The target is a DUF6894 domain-containing protein from Methylobacterium, and the sequence used here may cover just one domain of it. Its binding site combines a helical face with neighbouring strand and loop residues.

Target sequence: MIRKGADVPRYFFNVFDGRSSPDDVGSVLGGPDDARREGIRLAGAIIDEHAPVIALGSSWHLEVRDEGGALVTRLDLIVDAPAKAA

The starting design is a 63-residue helical minibinder: MSEEQRRELDRLALIAFREGMSKAGMRKLLYDFIEENGGSEELYLEATTLFYLYYRRFKVAAQ

Backbone model:
């Protein structure tokens, strides 16, 4: 059950929106559920701020990973039009 | 964005956190930063994403 090296719950929040926005510092959180919730909070703030400029047909995603690189969760924003906007 | 632009954005996020800025105040900081650095749509998207990544880091660290 013990992780190699240390049991330090640091998580990284990487946004993929056509330009790389890597999180190379990370945040210490209580575990994967806390990391998932923090990823949701971050995604919500980004969505709110992007509202004036993001267009139909746009997508991006956010990955939450632990220190070993394991995927904790992936959140996808998809702004679909009924007929898939061009 | 350059490394220097990212460092400035990090500083702005710290200021926003320490001063307990409103959403409107943070938006003004972001818009000023974006305009000073060229004002492109690509910059707007990248800067707002990174600003909130940095801001949320400070919020989490303070708990």
């Amino acid at each position: 059950m013990i992780r190699k090296g240390a049991d330090v719950p640091r998580y990284f929040f990487n946004v993929f929106d056509g330009r790389s926005s890597p999180d190379d510092v990370g945040s210490v959180l209580g575990g994967p559920d806390d990391a998932r919730r923090e990823g949701i909070r971050l995604a919500g703030a980004i969505i709110d701020e992007h509202a004036p400029v993001i267009a139909l047909g746009s997508s991006w995603h956010l990955e939450v990973r632990d220190e070993g690189g394991a995927l904790v969760t992936r959140l996808d924003l998809i702004v679909d039009a009924p007929a898939k906007a061009a | 964005m350059s490394e220097e632009q990212r460092r400035e954005l990090d500083r702005l996020a710290l200021i926003a956190f320490r001063e307990g800025m409103s959403k409107a105040g943070m938006r003004k900081l972001l818009y000023d930063f974006i305009e000073e650095n060229g004002g492109s749509e690509e910059l707007y998207l990248e800067a707002t994403t990174l600003f909130y990544l940095y801001y949320r880091r400070f919020k989490v660290a303070a708990q």

The target's helical face includes E38, R41, L42, A45, I46, D48, E49 and H50, followed by V53 in a loop. Beside it lie strand residues F13 and V15 and loop residues between D17 and L29. The binder lays helix 3 across this site, while helix 2 reaches target D48 and E49.

Every structure and outcome here is a prediction drawn from a modelled interface, and none is measured. Each trial alters the best design so far and is compared with it.

Trial 1. Is there any binding benefit from Y44R, in the binder's helix 3?

Prediction: No benefit, no harm. The tyrosine hydrogen-bonds to the backbone of target E49 and rests against target V53. Arginine keeps only the V53 contact. Elsewhere, binder R27 and L30 gain packing against target E49, while binder T48 and T49 lose their hydrogen bonds to target H50. Gains and losses may cancel, and Y44 stays.

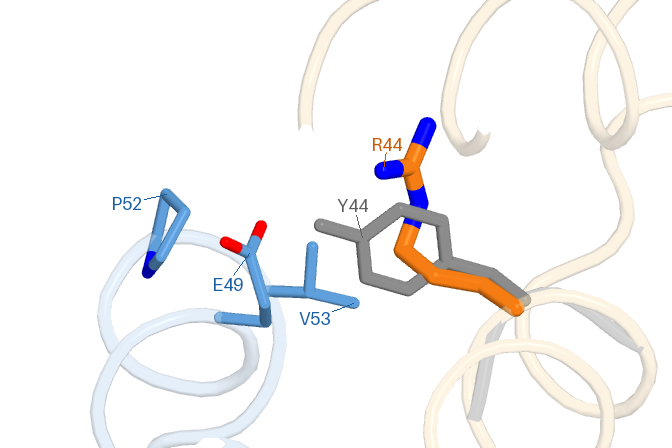
Y44R beside target E49, P52 and V53, with the old side chain in gray, the new one in orange and the target's residues in blue. Dashes in these pictures mark polar contacts in a single prediction; the description keeps to bonds found in a majority of the models.

Trial 2. How is binding affected by L50M, in helix 3?

Prediction: It isn't, really. Leucine and methionine both lie against target loop residue S21, so one nonpolar side chain appears to stand in for another of similar size. The binder keeps L50.

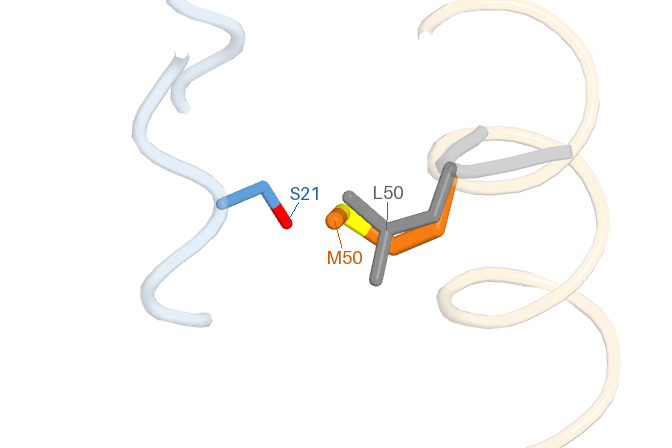
L50M beside target S21.

Trial 3. Does E41Q, in helix 3, damage binding to the target?

Prediction: It doesn't; binding is stable. Glutamate only grazes target V53, as does glutamine. The negative charge has no salt-bridge partner on the target, which may be why removing it matters so little. The replacement is not kept.

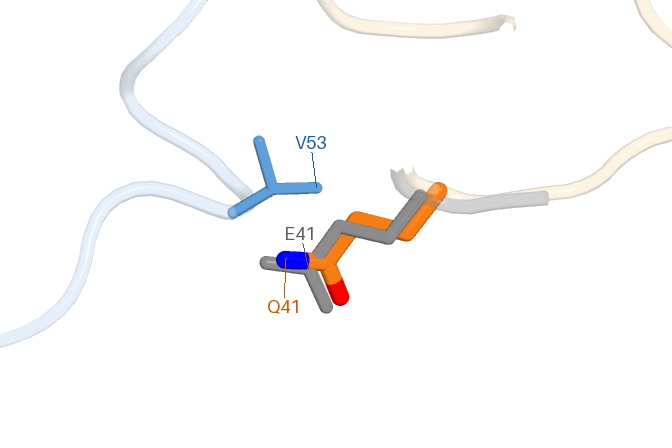
E41Q beside target V53.

Trial 4. What happens to affinity when E46Y is introduced into helix 3?

Prediction: Affinity falls sharply. The glutamate makes only glancing contact with target R19 and S20, and the tyrosine variant cannot be placed reliably on the target. A bulky ring may crowd this loop, or the negative charge near R19 may be missed, but the contacts cannot settle the cause. Binder E46 stays.

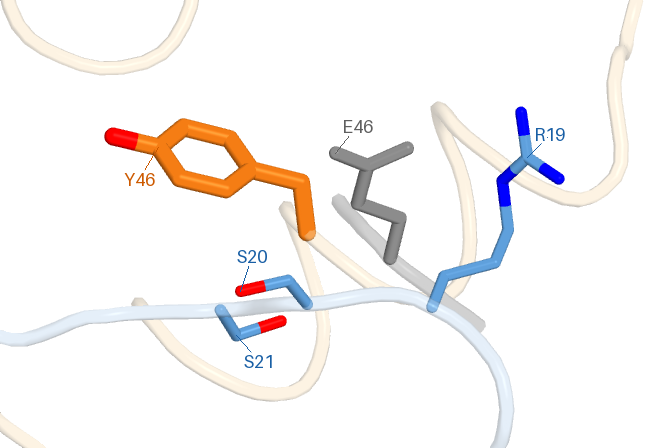
E46Y laid onto the earlier design's pose, with target R19, S20 and S21.

Trial 5. Does binding gain anything from R27K, in helix 2?

Prediction: No gain, and no harm either. Arginine forms salt bridges with target D48 and E49, whereas lysine scarcely reaches E49. Binder E46 meanwhile settles against target R19. These salt bridges seem to matter less than their appearance suggests, although the design continues with R27.

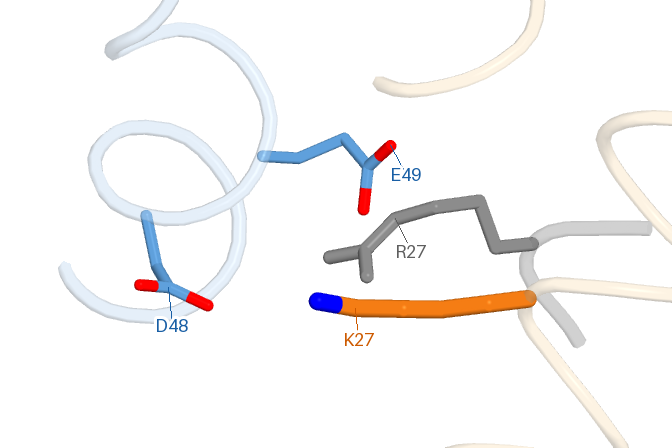
R27K beside target D48 and E49.

Trial 6. How is binding affected by Y44K?

Prediction: Negatively. Tyrosine contacts target V53 and the E49 backbone, but with lysine no dependable bound arrangement emerges. Positive charge alone is an unlikely cause, since arginine is tolerated here. Lysine may lack the broad, flat group that both tyrosine and arginine can present to V53. The replacement is dropped.

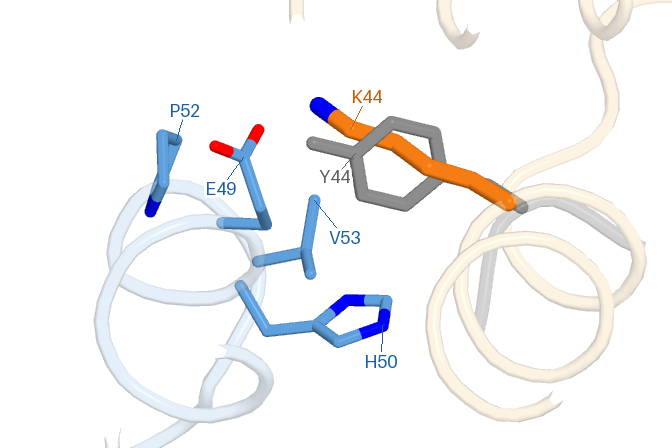
Y44K with target E49, H50, P52 and V53.

Trial 7. Does Y52W, in helix 3, harm binding?

Prediction: It doesn't; binding stays about level. Both rings lie against target A45 and E49, and tryptophan adds a hydrogen bond to E49 without evident reward. This patch of the target helix seems to accept either aromatic side chain. Binder Y52 is retained.

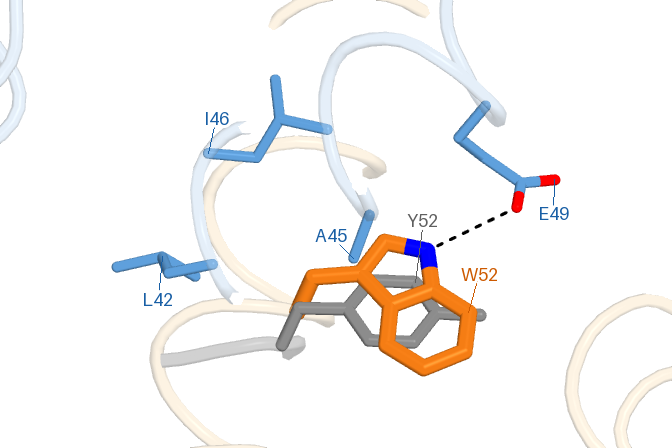
Y52W with target L42, A45, I46 and E49.

Trial 8. What happens to affinity when R57N is introduced into helix 3?

Prediction: Affinity falls. Arginine forms a salt bridge with target D23 and leans on V25. The shorter, neutral asparagine instead hydrogen-bonds to target D23 and S27, and other contacts slip, including that of binder R56 with target L42. Neutral hydrogen bonds appear to be a poor substitute for the charge pair, and R57 stays.

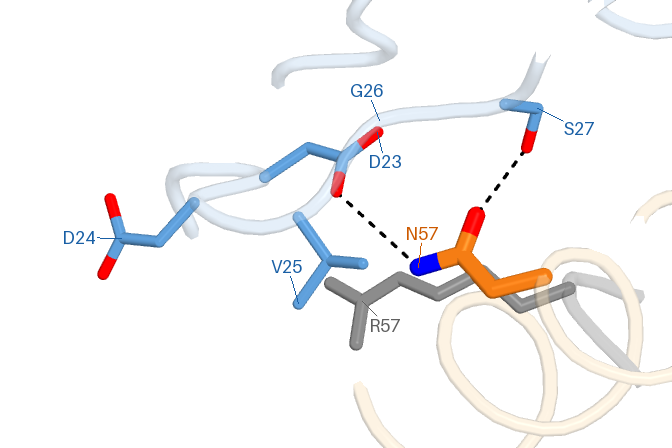
R57N beside the target loop from D23 to S27.

Trial 9. Is there any binding benefit from Y44F?

Prediction: Yes, binding benefits. Without the hydroxyl, the ring loses its hydrogen bond to the backbone of target E49 but still covers target V53. Binder R27 and Y31 gain packing against target E49, and binder E46 against target R19. Taken with the arginine and lysine variants, this suggests that a flat, wholly nonpolar group suits the valine best. Y44F is carried forward.

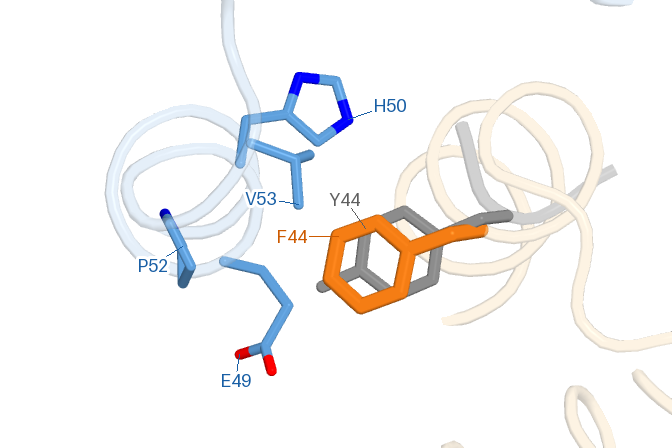
Y44F with target E49, H50, P52 and V53.

Trial 10. How does T49R, in helix 3, affect binding?

Prediction: Negatively. Threonine touches target V15 and hydrogen-bonds to H50. Arginine keeps V15, reaches target I46, forms a salt bridge with D17 and hydrogen-bonds to the R19 backbone. However, the bond to H50 disappears, and binder L45 loses its own backbone hydrogen bond to H50 along with its packing against target R19 and V53. The long side chain seems to win its contacts by unseating a neighbour. T49 stays.

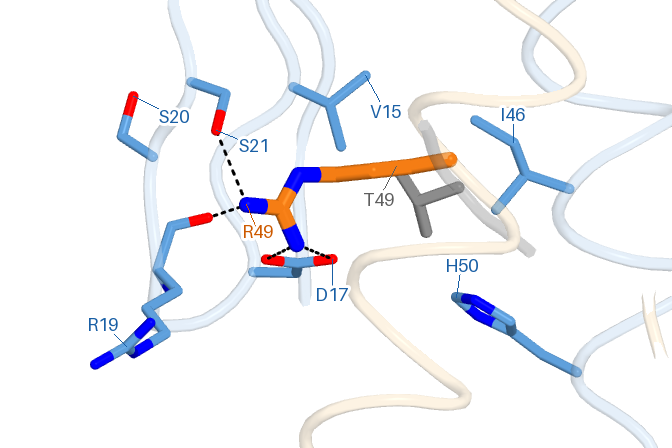
T49R with target V15, D17, R19, I46 and H50.

Trial 11. Do R6K in helix 1 and L53K in helix 3, made together, damage binding?

Prediction: They don't; binding improves. In the best design so far, binder L53 only skims target F13 and L42. Lysine rests against L42 and hydrogen-bonds to the backbone of target S21, a good use of a hydrocarbon stem with a polar tip. Binder position 6 goes from no lasting contact to a faint one with S21. Elsewhere, binder T49 gains contact with target I46, while binder Y31 and Y52 lose hydrogen bonds to target E49. The contacts point toward K53, but this trial cannot separate the replacements. Both are carried forward.

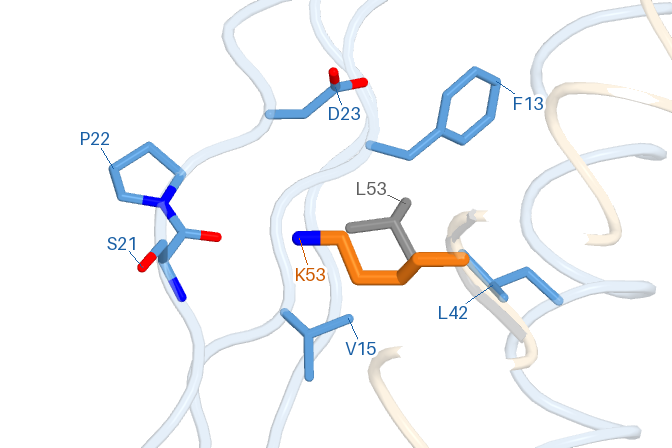
L53K with target F13, V15, S21, P22, D23 and L42.

Trial 12. What happens to affinity when T48S is introduced into helix 3?

Prediction: Affinity rises. Serine preserves threonine's packing against target E49 and its hydrogen bond to H50. The difference lies nearby, where binder L30 now touches target E49 and binder Y31 and Y52 regain their hydrogen bonds to it. Removing a methyl group may let these residues close in around the glutamate. T48S joins the best design so far.

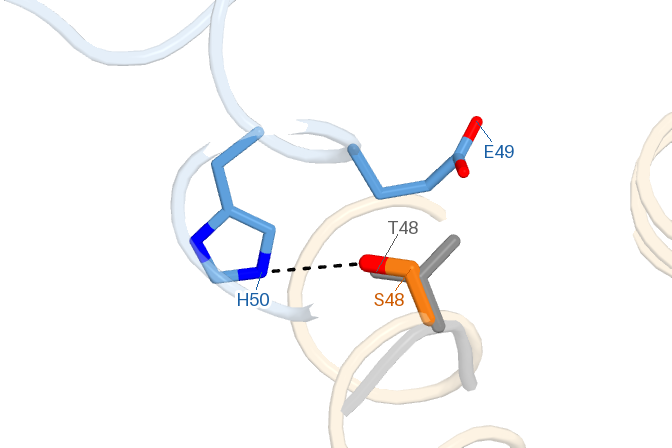
T48S beside target E49 and H50.

Trial 13. Does S48R bring any binding benefit?

Prediction: None. It is a severe liability. Serine fits against target E49 and H50, whereas the arginine variant finds no trustworthy placement. A positive charge beside a glutamate might look attractive, but the order of serine, then threonine, then arginine suggests that space is the constraint. S48 stays.

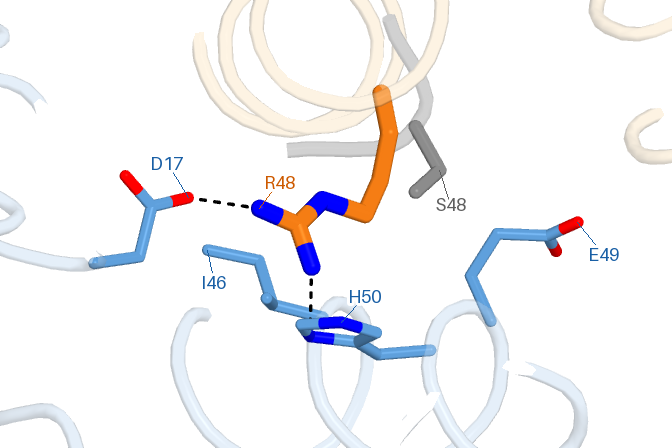
S48R with target D17, I46, E49 and H50.

Trial 14. How is binding affected by A24S, in helix 2?

Prediction: Hardly at all. Neither alanine nor serine makes sustained contact with the target, so the added hydroxyl has no apparent role at the interface. The binder keeps A24.

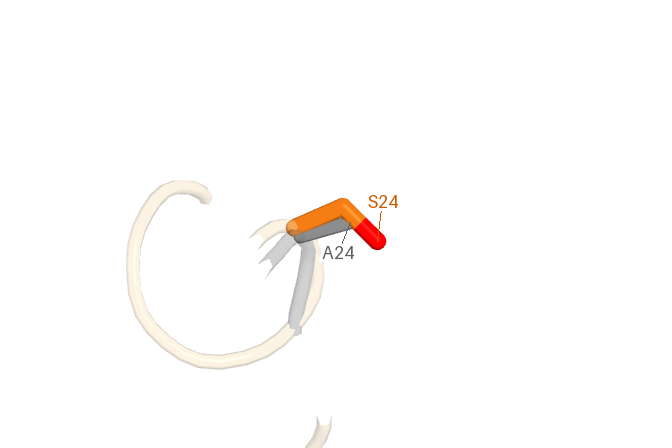
A24S, with no target residue close enough to be drawn.

Trial 15. Do Y52W and K53L together damage binding?

Prediction: They do; binding suffers. Tryptophan reproduces tyrosine's contacts with target A45 and E49. Leucine still meets target L42 but cannot hydrogen-bond to the S21 backbone. Binder S48 also loses its bond to target H50, and binder L45 its contact with target R19. Because Y52W alone is neutral in trial 7, losing the lysine is the likelier cause, though that comparison uses an earlier design. Neither replacement is kept.

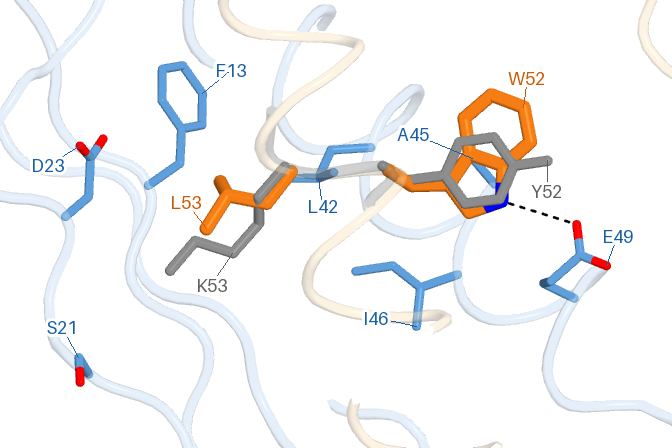
Y52W and K53L with target S21, L42, A45 and E49 among the surrounding residues.

Trial 16. What happens to affinity when E42R is introduced into helix 3?

Prediction: Affinity holds steady. Glutamate just brushes target R19, while arginine lies more fully against it. The closer packing may offset repulsion between like charges, or the position may simply contribute little. Binder E42 stays.

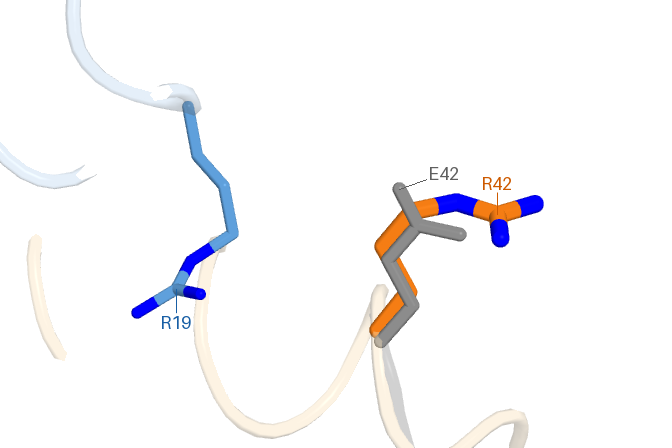
E42R beside target R19.

Trial 17. Is there any binding benefit from R57W?

Prediction: None. It is a major liability. Tryptophan covers target D23 and V25 and hydrogen-bonds to the G26 backbone, but the salt bridge to D23 is gone. Both a small and a large neutral replacement fare worse than arginine, which supports a need for positive charge here. Shielding the aspartate from water with a large ring may add to the cost. R57 is retained.

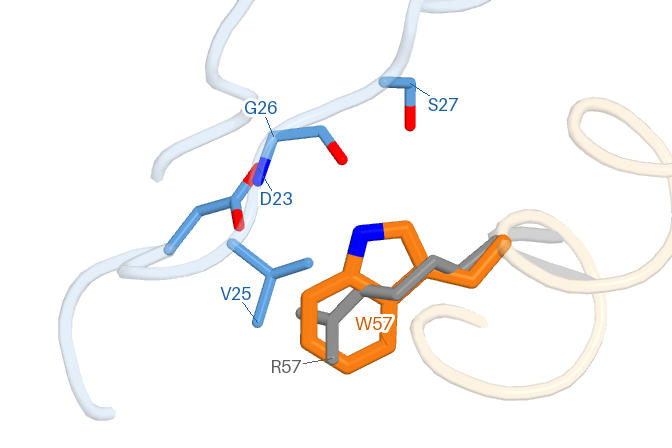
R57W with target D23, V25, G26 and S27.

Trial 18. How is binding affected by R56Y, in helix 3?

Prediction: Negatively. Arginine forms a salt bridge with target E38 and lies along target R41 and L42, despite sharing the charge of R41. Tyrosine removes that repulsion, keeps the packing and adds target A45, but gives up the salt bridge. The pairing with E38 appears to outweigh those gains, and R56 stays.

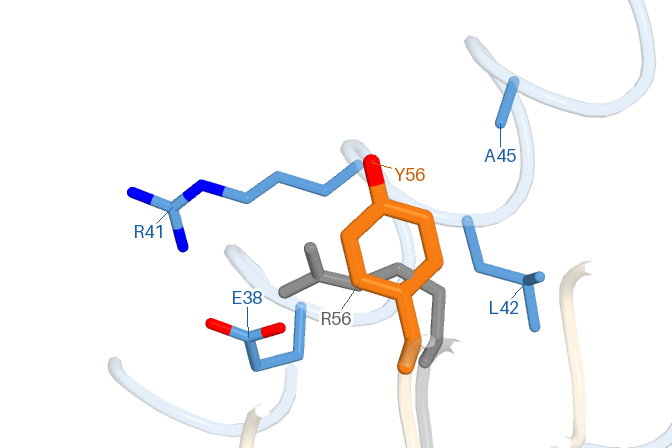
R56Y with target E38, R41, L42 and A45.

The best design overall is the variant from trial 12, which carries R6K, Y44F, T48S and L53K. It is predicted to bind far better than the starting design, and its interface is modelled with confidence.

Final sequence: MSEEQKRELDRLALIAFREGMSKAGMRKLLYDFIEENGGSEELFLEASTLFYKYYRRFKVAAQ

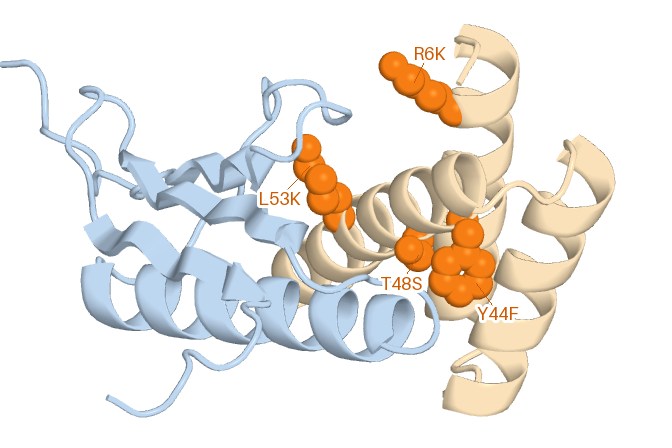
The whole final complex, with the target in pale blue, the binder in pale orange and the side chains that differ from the start as orange spheres.

The predictions favor a binder whose helix 3 carries the interface, with arginines at positions 56 and 57 to pair with target E38 and D23. They favor small hydroxyl-bearing side chains facing target H50, serine at 48 and threonine at 49, alongside binder L45. Position 44 does best with a nonpolar ring against target V53, and position 52 appears to accept tyrosine or tryptophan over target A45 and E49. Lysine at 53 probably helps by spanning target L42 and the S21 backbone, although it is never tested alone. Helix 2 adds contacts around target D48 and E49, while binder positions 24, 27, 41, 42 and 50 tolerate the replacements tried.

The predictions argue against neutral replacements at binder positions 56 and 57, arginine at 48 or 49, lysine at 44 and tyrosine at 46. On this target, new contacts are not expected to pay when they cost the charge pairs with E38 and D23 or unseat the binder residues around target H50.